# A minibinder at the cysteine loop of a NifU domain

A cysteine on a loop stands out in this otherwise helical site on the NifU N-terminal domain-containing protein of Mycoplasmopsis pullorum, part of the NIF system for FeS cluster assembly. The binder is a helical miniprotein of 64 residues. All structures here are computed, and so is every verdict on whether a mutation helps, harms or leaves binding alone; nothing is measured.

Target sequence: MHFNPNQAREIIMNNYSYVLKNKTILNQPTTVYSDSCADTLMYEITTQDEHISKIDFNAKGCAIFLASTKILFDLIQNKSFEEALKIIELFQIFVNQQRELNDEELSQISDLWVFYNVKTHLNRVNCALVSANEIKSKLI

Starting binder: NPPLSEEEKKRRREIKEDNEFMMALVLDAIRMGLSKEEIKGIAESFGDRPEERPLKEKIERLLQ

Backbone model:
């Protein structure tokens, strides 16, 4: 599949700016600090019957971290744990370029395709995967 | 200086394309009216490779 860089940048910027301009009230959040001292995630997951009903979060950090967090959390809301874990595993494969995803798999990760080129910078790979790794650890 | 391997040519091309992507992202942020702090968050996504330093310096000048 051809990845359009202009579309990727537009999606990244829209999600990054949304996170910067929209803060959520959190009651008892889980706080995560990445190895980069600039990346901080505070989030709350509401679950029902092994489904993710809602994820609320506030975050600070680089554009890749904020955009990937927003896109991922939007994508996995209202999904079962099994569906969310599948999306996360596909995204990890995609960002690390472990293999190519087919069209069905690319459809499953939705807008996460915008991170198609982060592998050239290991630091960006880490930023793109902070939230995916965190949610995976909570659901298994 | 030895000729560049095909692998090194590919690496340099990928870095150049990535630098262009990141600069375009910074320019988009400026056009959208994001603050200096918000744009700095984009710059912090850059790696530490020598090919990236002139770009980081250019972004810092734009933010002054």
């Amino acid at each position: 599949m051809h990845f359009n860089p202009n579309q990727a940048r537009e999606i990244i910027m829209n999600n990054y700016s949304y996170v910067l301009k929209n803060k959520t009230i959190l009651n008892q959040p889980t706080t995560v600090y990445s190895d980069s001292c600039a990346d901080t995630l505070m989030y709350e997951i509401t679950t029902q019957d092994e489904h993710i009903s809602k994820i609320d979060f506030n975050a600070k950090g680089c554009a890749i971290f904020l955009a990937s967090t927003k896109i991922l959390f939007d994508l996995i809301q209202n999904k079962s744990f099994e569906e969310a874990l599948k999306i996360i595993e596909l995204f990890q494969i995609f960002v690390n370029q472990q293999r190519e995803l087919n069209d069905e798999e690319l459809s499953q990760i939705s807008d996460l395709w915008v991170f198609y080129n982060v592998k050239t910078h290991l630091n960006r790979v880490n930023c793109a995967l902070v939230s995916a790794n965190e949610i995976k650890s909570k659901l298994i | 200086n030895p000729p560049l391997s095909e692998e090194e040519k590919k690496r340099r091309r990928e870095i150049k394309e990535d630098n262009e992507f990141m600069m375009a992202l910074v320019l988009d942020a400026i056009r959208m009216g994001l603050s200096k702090e918000e744009i700095k968050g984009i710059a912090e996504s850059f790696g530490d490779r020598p090919e990236e330093r002139p770009l980081k310096e250019k972004i810092e000048r734009l933010l002054q």

The starting binder cannot be placed on the target with confidence. Each design is made from, and compared with, the best one so far, which we call the parent sequence.

## The binder's first two helices

D18E/F21W/E38F/I42T is predicted to be deleterious. It enlarges two side chains on helix 1, while on helix 2 it replaces an acid with an aromatic ring and a hydrophobic residue with a polar one. Neither this design nor the parent sequence docks reliably, so there are no contacts to explain the loss.

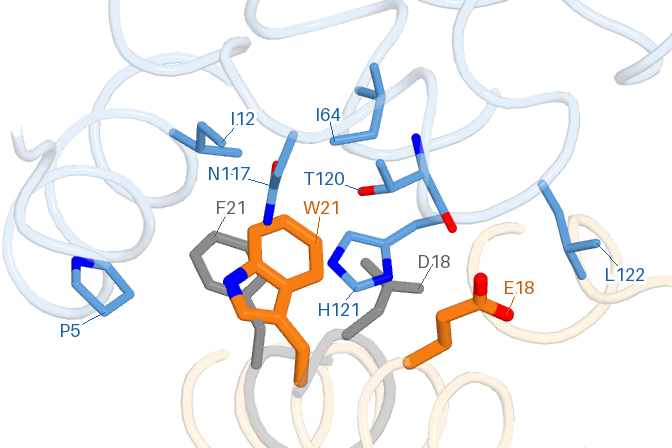
Binder mutations F21W and D18E near target I12, N117 and H121, with old side chains gray, new ones orange and target residues blue. Throughout, dashed lines are the polar contacts of just the one model drawn; the text goes by what most predictions agree on, which may be fewer bonds.

L25M/M32R/E38D is predicted to be beneficial and becomes the parent sequence. A well-defined complex now appears. Binder M25 lies against target R9, I12 and M13. Binder R32 forms a salt bridge with target E10, hydrogen-bonds to N14 and leans on M13, while binder D38 makes a backbone hydrogen bond with target Y16 and touches L20. A flexible methionine in a greasy patch and an arginine at its polar edge make chemical sense, though the three mutations share the credit.

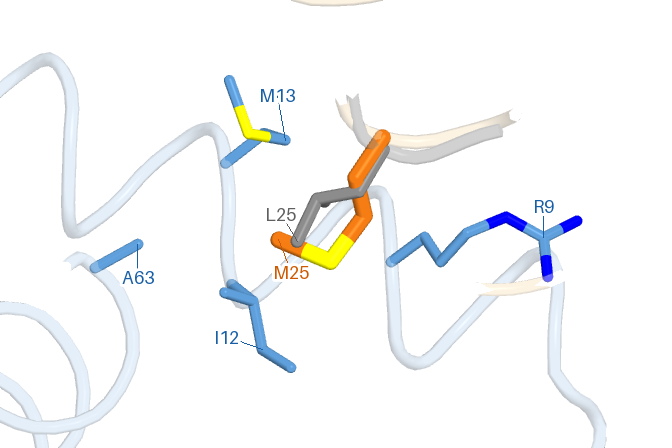
Binder mutation L25M with target R9, I12, M13 and A63.

D18Y/F21A/D38F/G47N is predicted to be strongly deleterious. In the parent sequence, binder D18 pairs with target R124, F21 covers target P5, A8, R9 and I12, and the backbone of G47 hydrogen-bonds to target H121. All are replaced, along with the new D38, and the binding mode is no longer defined. Stripping away the phenyl ring while adding bulk elsewhere could spoil the fit in several ways.

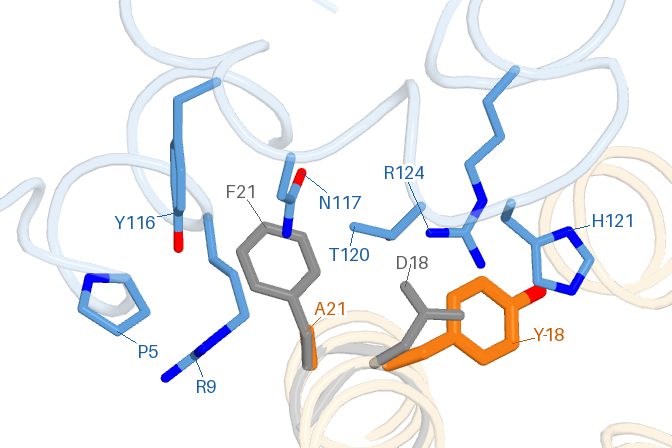
F21A and D18Y laid onto the parent pose, near target P5, R9, H121 and R124.

For D28M/A29Y/S45V/F46Y, the predicted effect is also strongly deleterious. Binder D28 sits uncomfortably near the like charge of target E10, but any relief from removing it is not enough. Binder A29, which only grazes target M13, becomes much larger. Binder S45 loses the hydroxyl available for hydrogen bonding beside target R124, and F46, lying against that same arginine, gains one. No reliable pose remains to tell these effects apart.

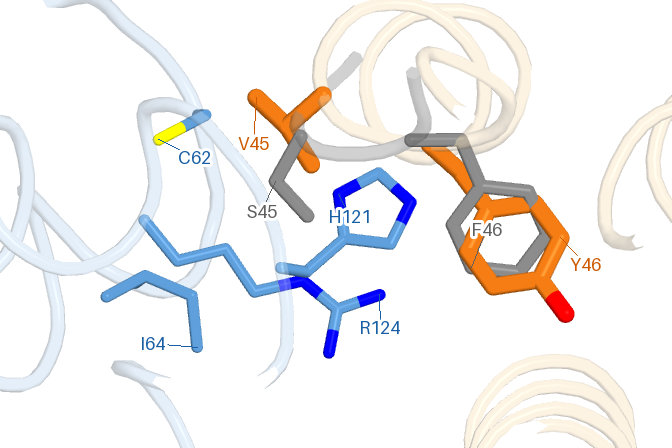
S45V and F46Y laid onto the parent pose, with target C62, I64, H121 and R124.

## Around target H121 and R124

D18A/F21W is predicted to be beneficial, and both mutations are carried forward. Binder position 18 gives up its salt bridge with target R124 and now just brushes H121. The larger W21 keeps target P5 and R9, leaves A8 and I12, and reaches Y116, N117 and L122. Binder E14 and E17 also engage target H121, and the backbone of binder E44 bonds to R124, although S45 no longer rests against it. The salt bridge is evidently dispensable, perhaps because a small residue lets helix 1 settle against the histidine.

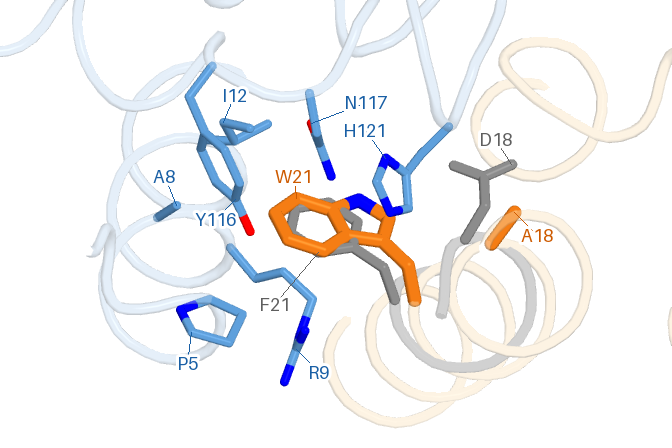
Binder mutations F21W and D18A among target P5, R9, Y116, N117 and H121.

R13K/E44A is predicted to be neutral, so the parent sequence stays. Binder position 13 makes no lasting contact with the target as either arginine or lysine. Position 44 bonds to target R124 through its main chain, which alanine supplies just as glutamate does.

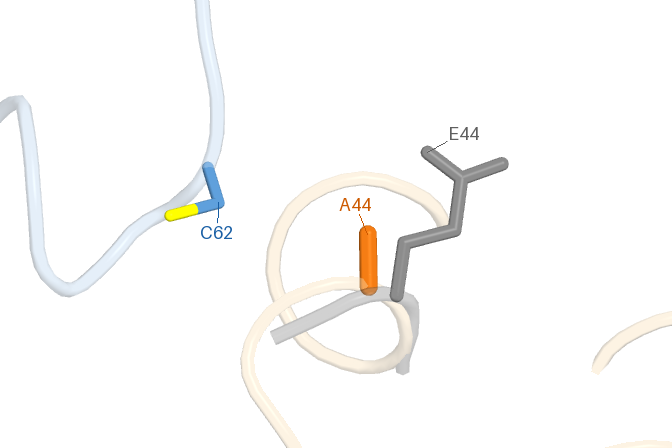
Binder mutation E44A near target C62.

M25S/D28A/F46E is predicted to be strongly deleterious, and the complex loses its defined arrangement. Serine is too short and polar to replace binder M25 against target R9, I12 and M13. Binder F46 by now rests on target L122 and bonds through its backbone to R124, so glutamate puts a charge where a ring met a leucine. These losses seem likelier causes than trimming D28, which only skims target M13, but none is tested alone.

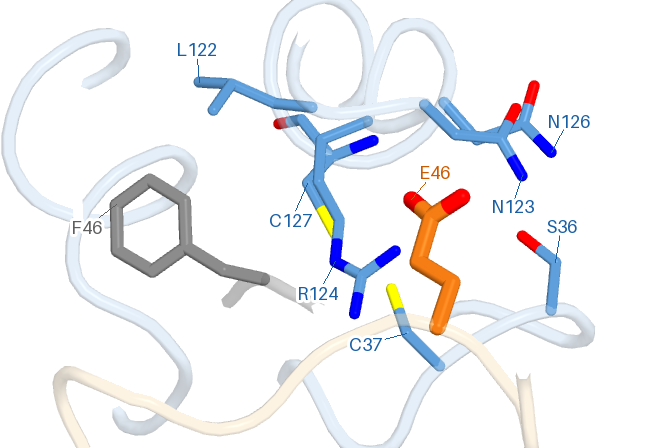
F46E laid onto the parent pose, with target C37, L122, N123 and R124.

## Facing the target's N-terminal helix

A29L on its own is predicted to be strongly deleterious. The binder's alanine makes only glancing contact with target M13, which might look like room for a larger hydrophobe. With leucine there, however, the binder no longer docks convincingly. The likely reading is that this spot is tight and extra bulk disturbs the existing fit.

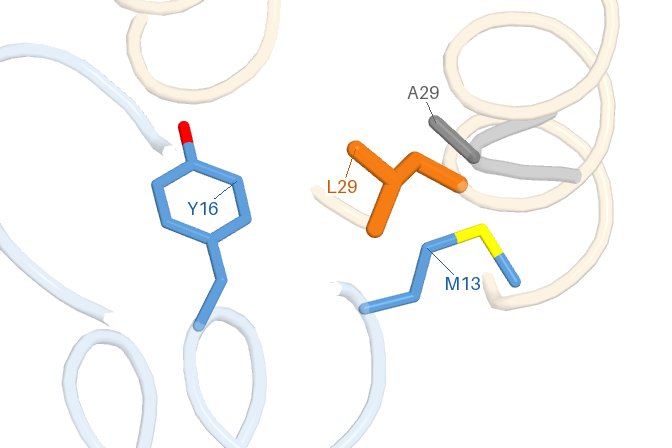
Binder mutation A29L beside target M13 and Y16.

W21M is predicted to be beneficial and passes into the parent sequence. The tryptophan spans target P5, R9, Y116, N117 and L122, whereas methionine only lightly touches R9, I12 and N117. Meanwhile, binder D28 settles onto target M13. Broader contact is thus not necessarily better, and a slimmer, flexible hydrophobe may allow the rest of helix 1 to seat more comfortably.

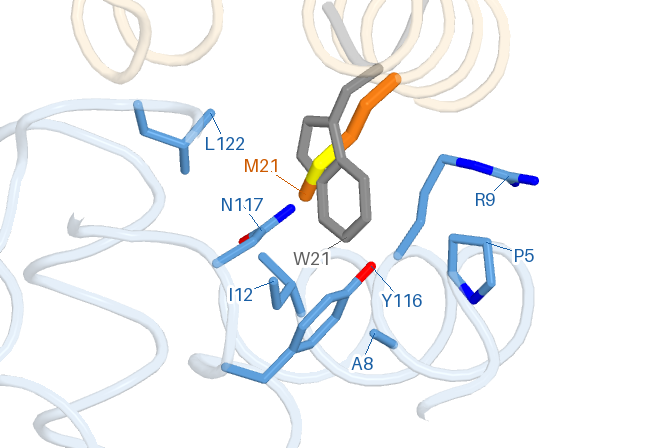
Binder mutation W21M with target P5, R9, I12, Y116, N117 and L122.

## The rim near target C62 and H121

E44N is predicted to be neutral and is not retained. The binder's backbone hydrogen bond to target R124 persists. Glutamate, alanine and asparagine all support it, so the side chain appears to matter little.

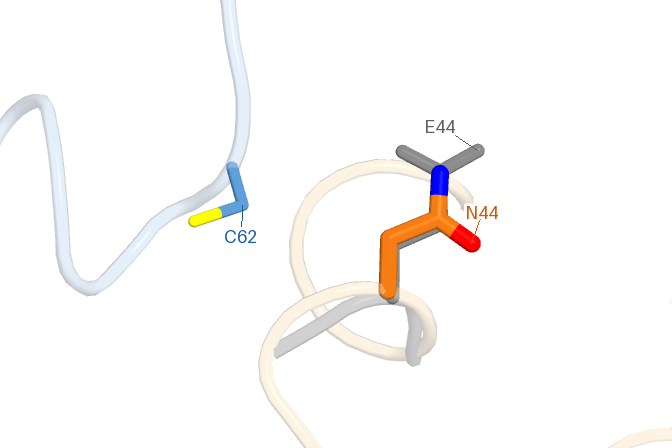
Binder mutation E44N near target C62.

The single mutation A18K is predicted to be strongly deleterious. Like the alanine by this stage, the lysine lies against target H121, but the surrounding contacts suffer. Binder E14 leaves target T120, F46 loses its backbone bond to target R124, and R49 loses its bond to the main chain of H121. A long, positive side chain plausibly pushes this whole stretch of the target away.

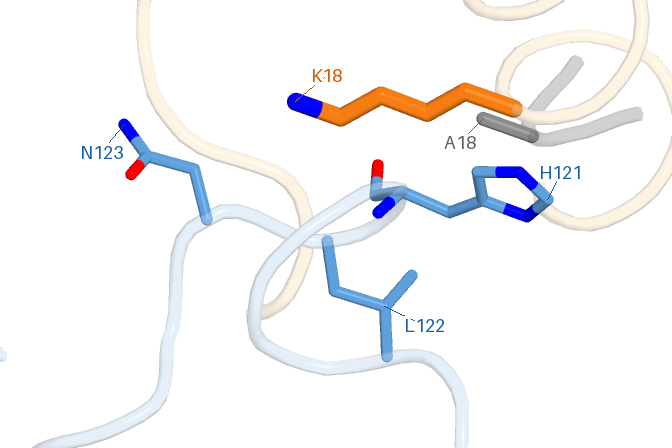
Binder mutation A18K with target H121, L122 and N123.

E17T, too, is predicted to be strongly deleterious. Binder E17 hydrogen-bonds to target H121, while threonine manages only a faint touch on target P5. It is probably too short to reach the histidine, and its branched side chain is also less at home in a helix.

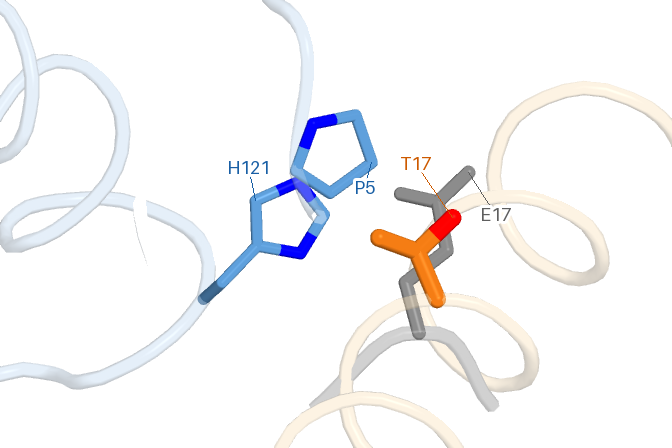
Binder mutation E17T with target P5 and H121.

With E14D/R49V/L55S, the predicted outcome is strongly deleterious. Binder E14 contacts target T120 and H121, and the shorter aspartate keeps only H121. Valine cannot reproduce the hydrogen bond from binder R49 to the backbone of that histidine and loses touch with the target. Binder position 55, on helix 3, stays off the interface. The lost arginine bond is a reasonable suspect, though it is not isolated.

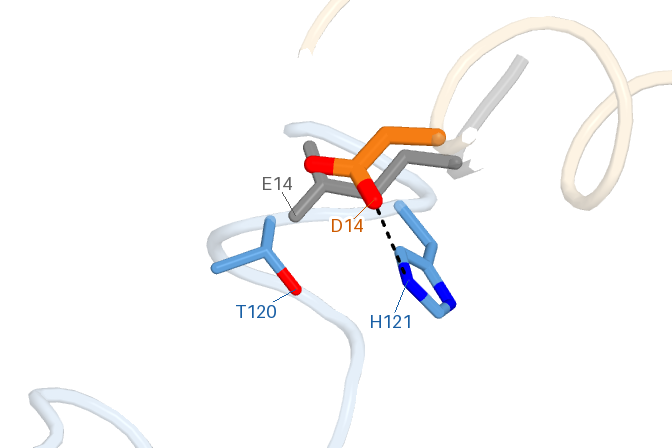
Binder mutation E14D beside target T120 and H121.

## Across target M13, Y16 and A63

A24E/A29Y/G41F/I42N is predicted to be strongly deleterious. The binder docks, but in a shifted position. Its Y29 meets target Y16, L20 and A63 and bonds to the backbone of G61 and A63. Binder F41 touches target S36 and A38, replacing the glycine's main-chain bond with A63. Binder N42 gives up the isoleucine's packing against target M13 and Y16 for contacts with C62, A63 and R124, while position 24 stays against target R9.

These new contacts come at a price: binder E17 loses target H121, E14 loses T120 and M25 loses R9. Large rings in place of two small residues probably force the move.

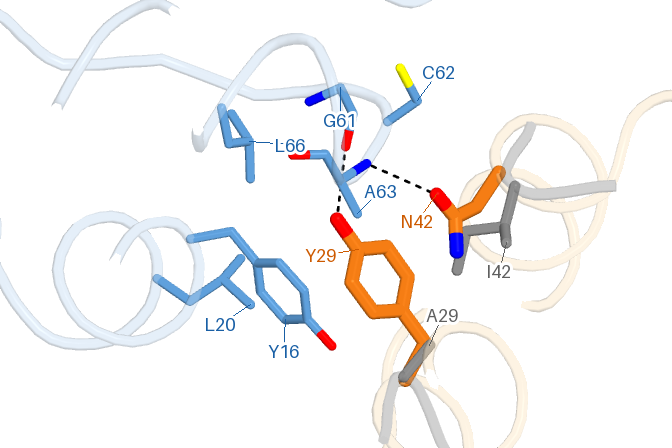
A29Y and I42N with the old binder laid onto the new pose, near target Y16, L20, G61, C62 and A63.

A18G/R32A/D38Q/E52R is predicted to be strongly deleterious and leaves the docking uncertain. Alanine cannot replace binder R32, which lies across target M13 and N14 and hydrogen-bonds to the latter. Glycine removes the methyl group of binder A18 from target H121 and may loosen the helix. Binder D38, beside target Y16 and L20, and E52, just within reach of H121, change too, so the blame cannot be apportioned.

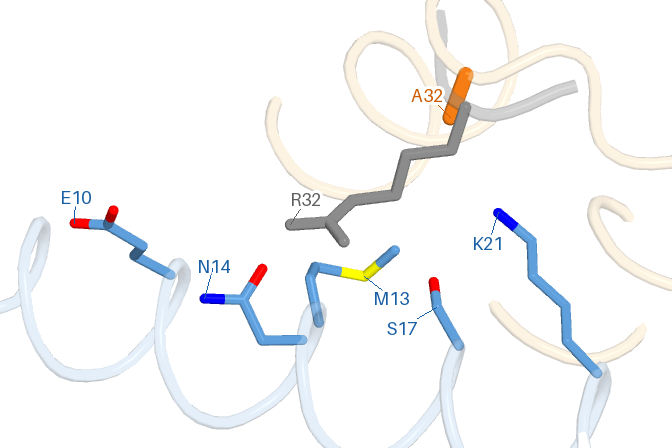
Binder mutation R32A with target E10, M13, N14, S17 and K21.

## Helix 2, its adjoining loop and the periphery

P3N/K9R/E14N/G47P is predicted to be beneficial, and all four enter the parent sequence. Binder positions 3 and 9 have no steady partner on the target. Binder N14 gives up target T120 but adds a hydrogen bond to H121, which aspartate did not make. Binder P47 trades the glycine's main-chain bond with target L122 for packing against it, and binder S45 gains contact with target C62. The amide and a stiffer loop are plausible contributors, though neither is tested separately.

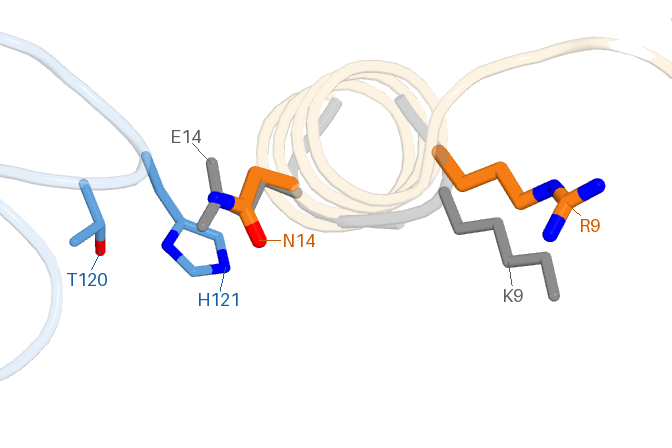
Binder mutations E14N and K9R, with target T120 and H121.

D28K/S45Y/F46L/P47V is predicted to be strongly deleterious, with no dependable pose. In the parent sequence, binder S45 nestles against target C62 and I64 and hydrogen-bonds to the backbone of A63 and I64, a niche that tyrosine probably cannot fit. Binder F46 and P47 both cover target L122, and D28 rests on target M13. Reshaping the loop or reversing that charge may add to the damage.

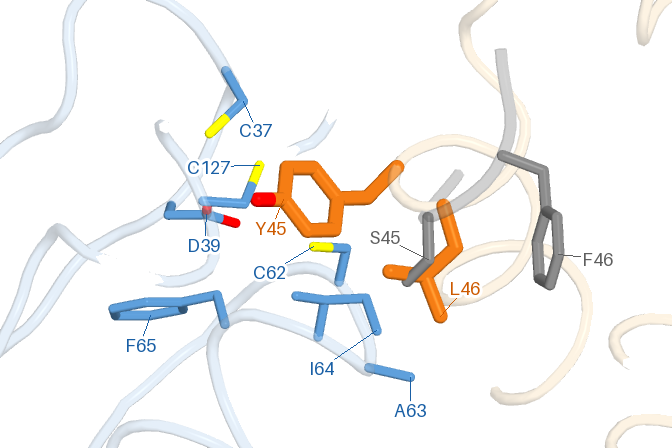
S45Y and F46L laid onto the parent pose, near target C37, C62, A63 and I64.

A29G/E44A/L55S/K56F is predicted to be beneficial and is kept. Binder G29 still grazes target M13, A44 retains the backbone bond to target R124, and positions 55 and 56 remain off the interface. The contacts do not explain the gain, although glycine agrees with the apparent shortage of room at position 29.

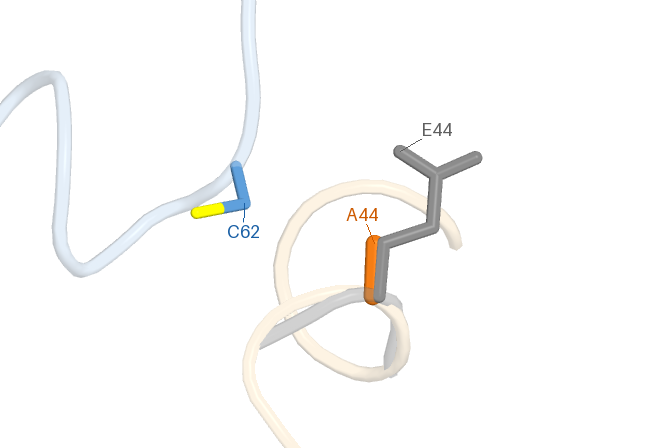
Binder mutation E44A beside target C62.

## The complex as a whole

That last design is the best overall. It is predicted to bind far better than the starting binder, with a confidently modelled interface. It carries P3N/K9R/E14N/D18A/F21M/L25M/A29G/M32R/E38D/E44A/G47P/L55S/K56F.

Final binder: NPNLSEEERKRRRNIKEANEMMMAMVLDGIRRGLSKEDIKGIAASFPDRPEERPSFEKIERLLQ

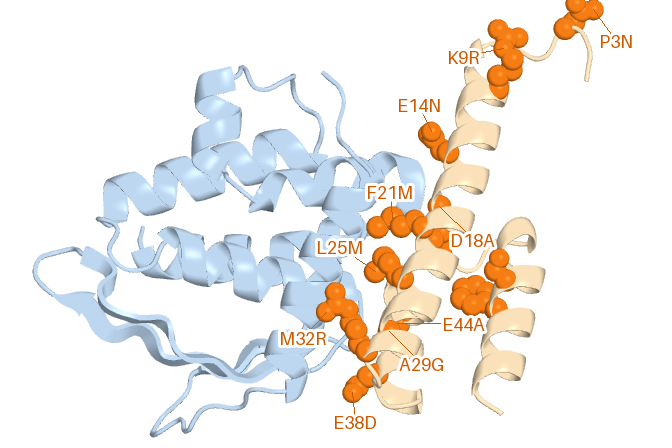
The final complex, with the target pale blue, the binder pale orange and side chains that differ from the start as orange spheres.

Along the target's N-terminal helix, the predictions favor flexible hydrophobic side chains framed by polar ones. Binder M21 and M25 cover target R9, and M25, D28, R32 and I42 gather around target M13, with R32 bonding to target N14. Binder L34 and D38 extend the interface over target Y16 and L20.

At target H121, they favor hydrogen-bonding partners at binder positions 14, 17 and 49 (asparagine, glutamate and arginine), with a compact alanine at 18. Binder F46 and P47 provide a nonpolar surface for target L122. Beside target C62, A63 and R124, much of the bonding involves main chain, with glycine at binder position 41 and serine at 45, while position 44 tolerates varied side chains.

The clearest things to avoid are bulk at binder position 29, lysine at 18 and shortening E17 to threonine. Large rings at 41 or 45 and the loss of M25, R32, F46 or R49 also look unfavorable, though that evidence comes only from combined mutations.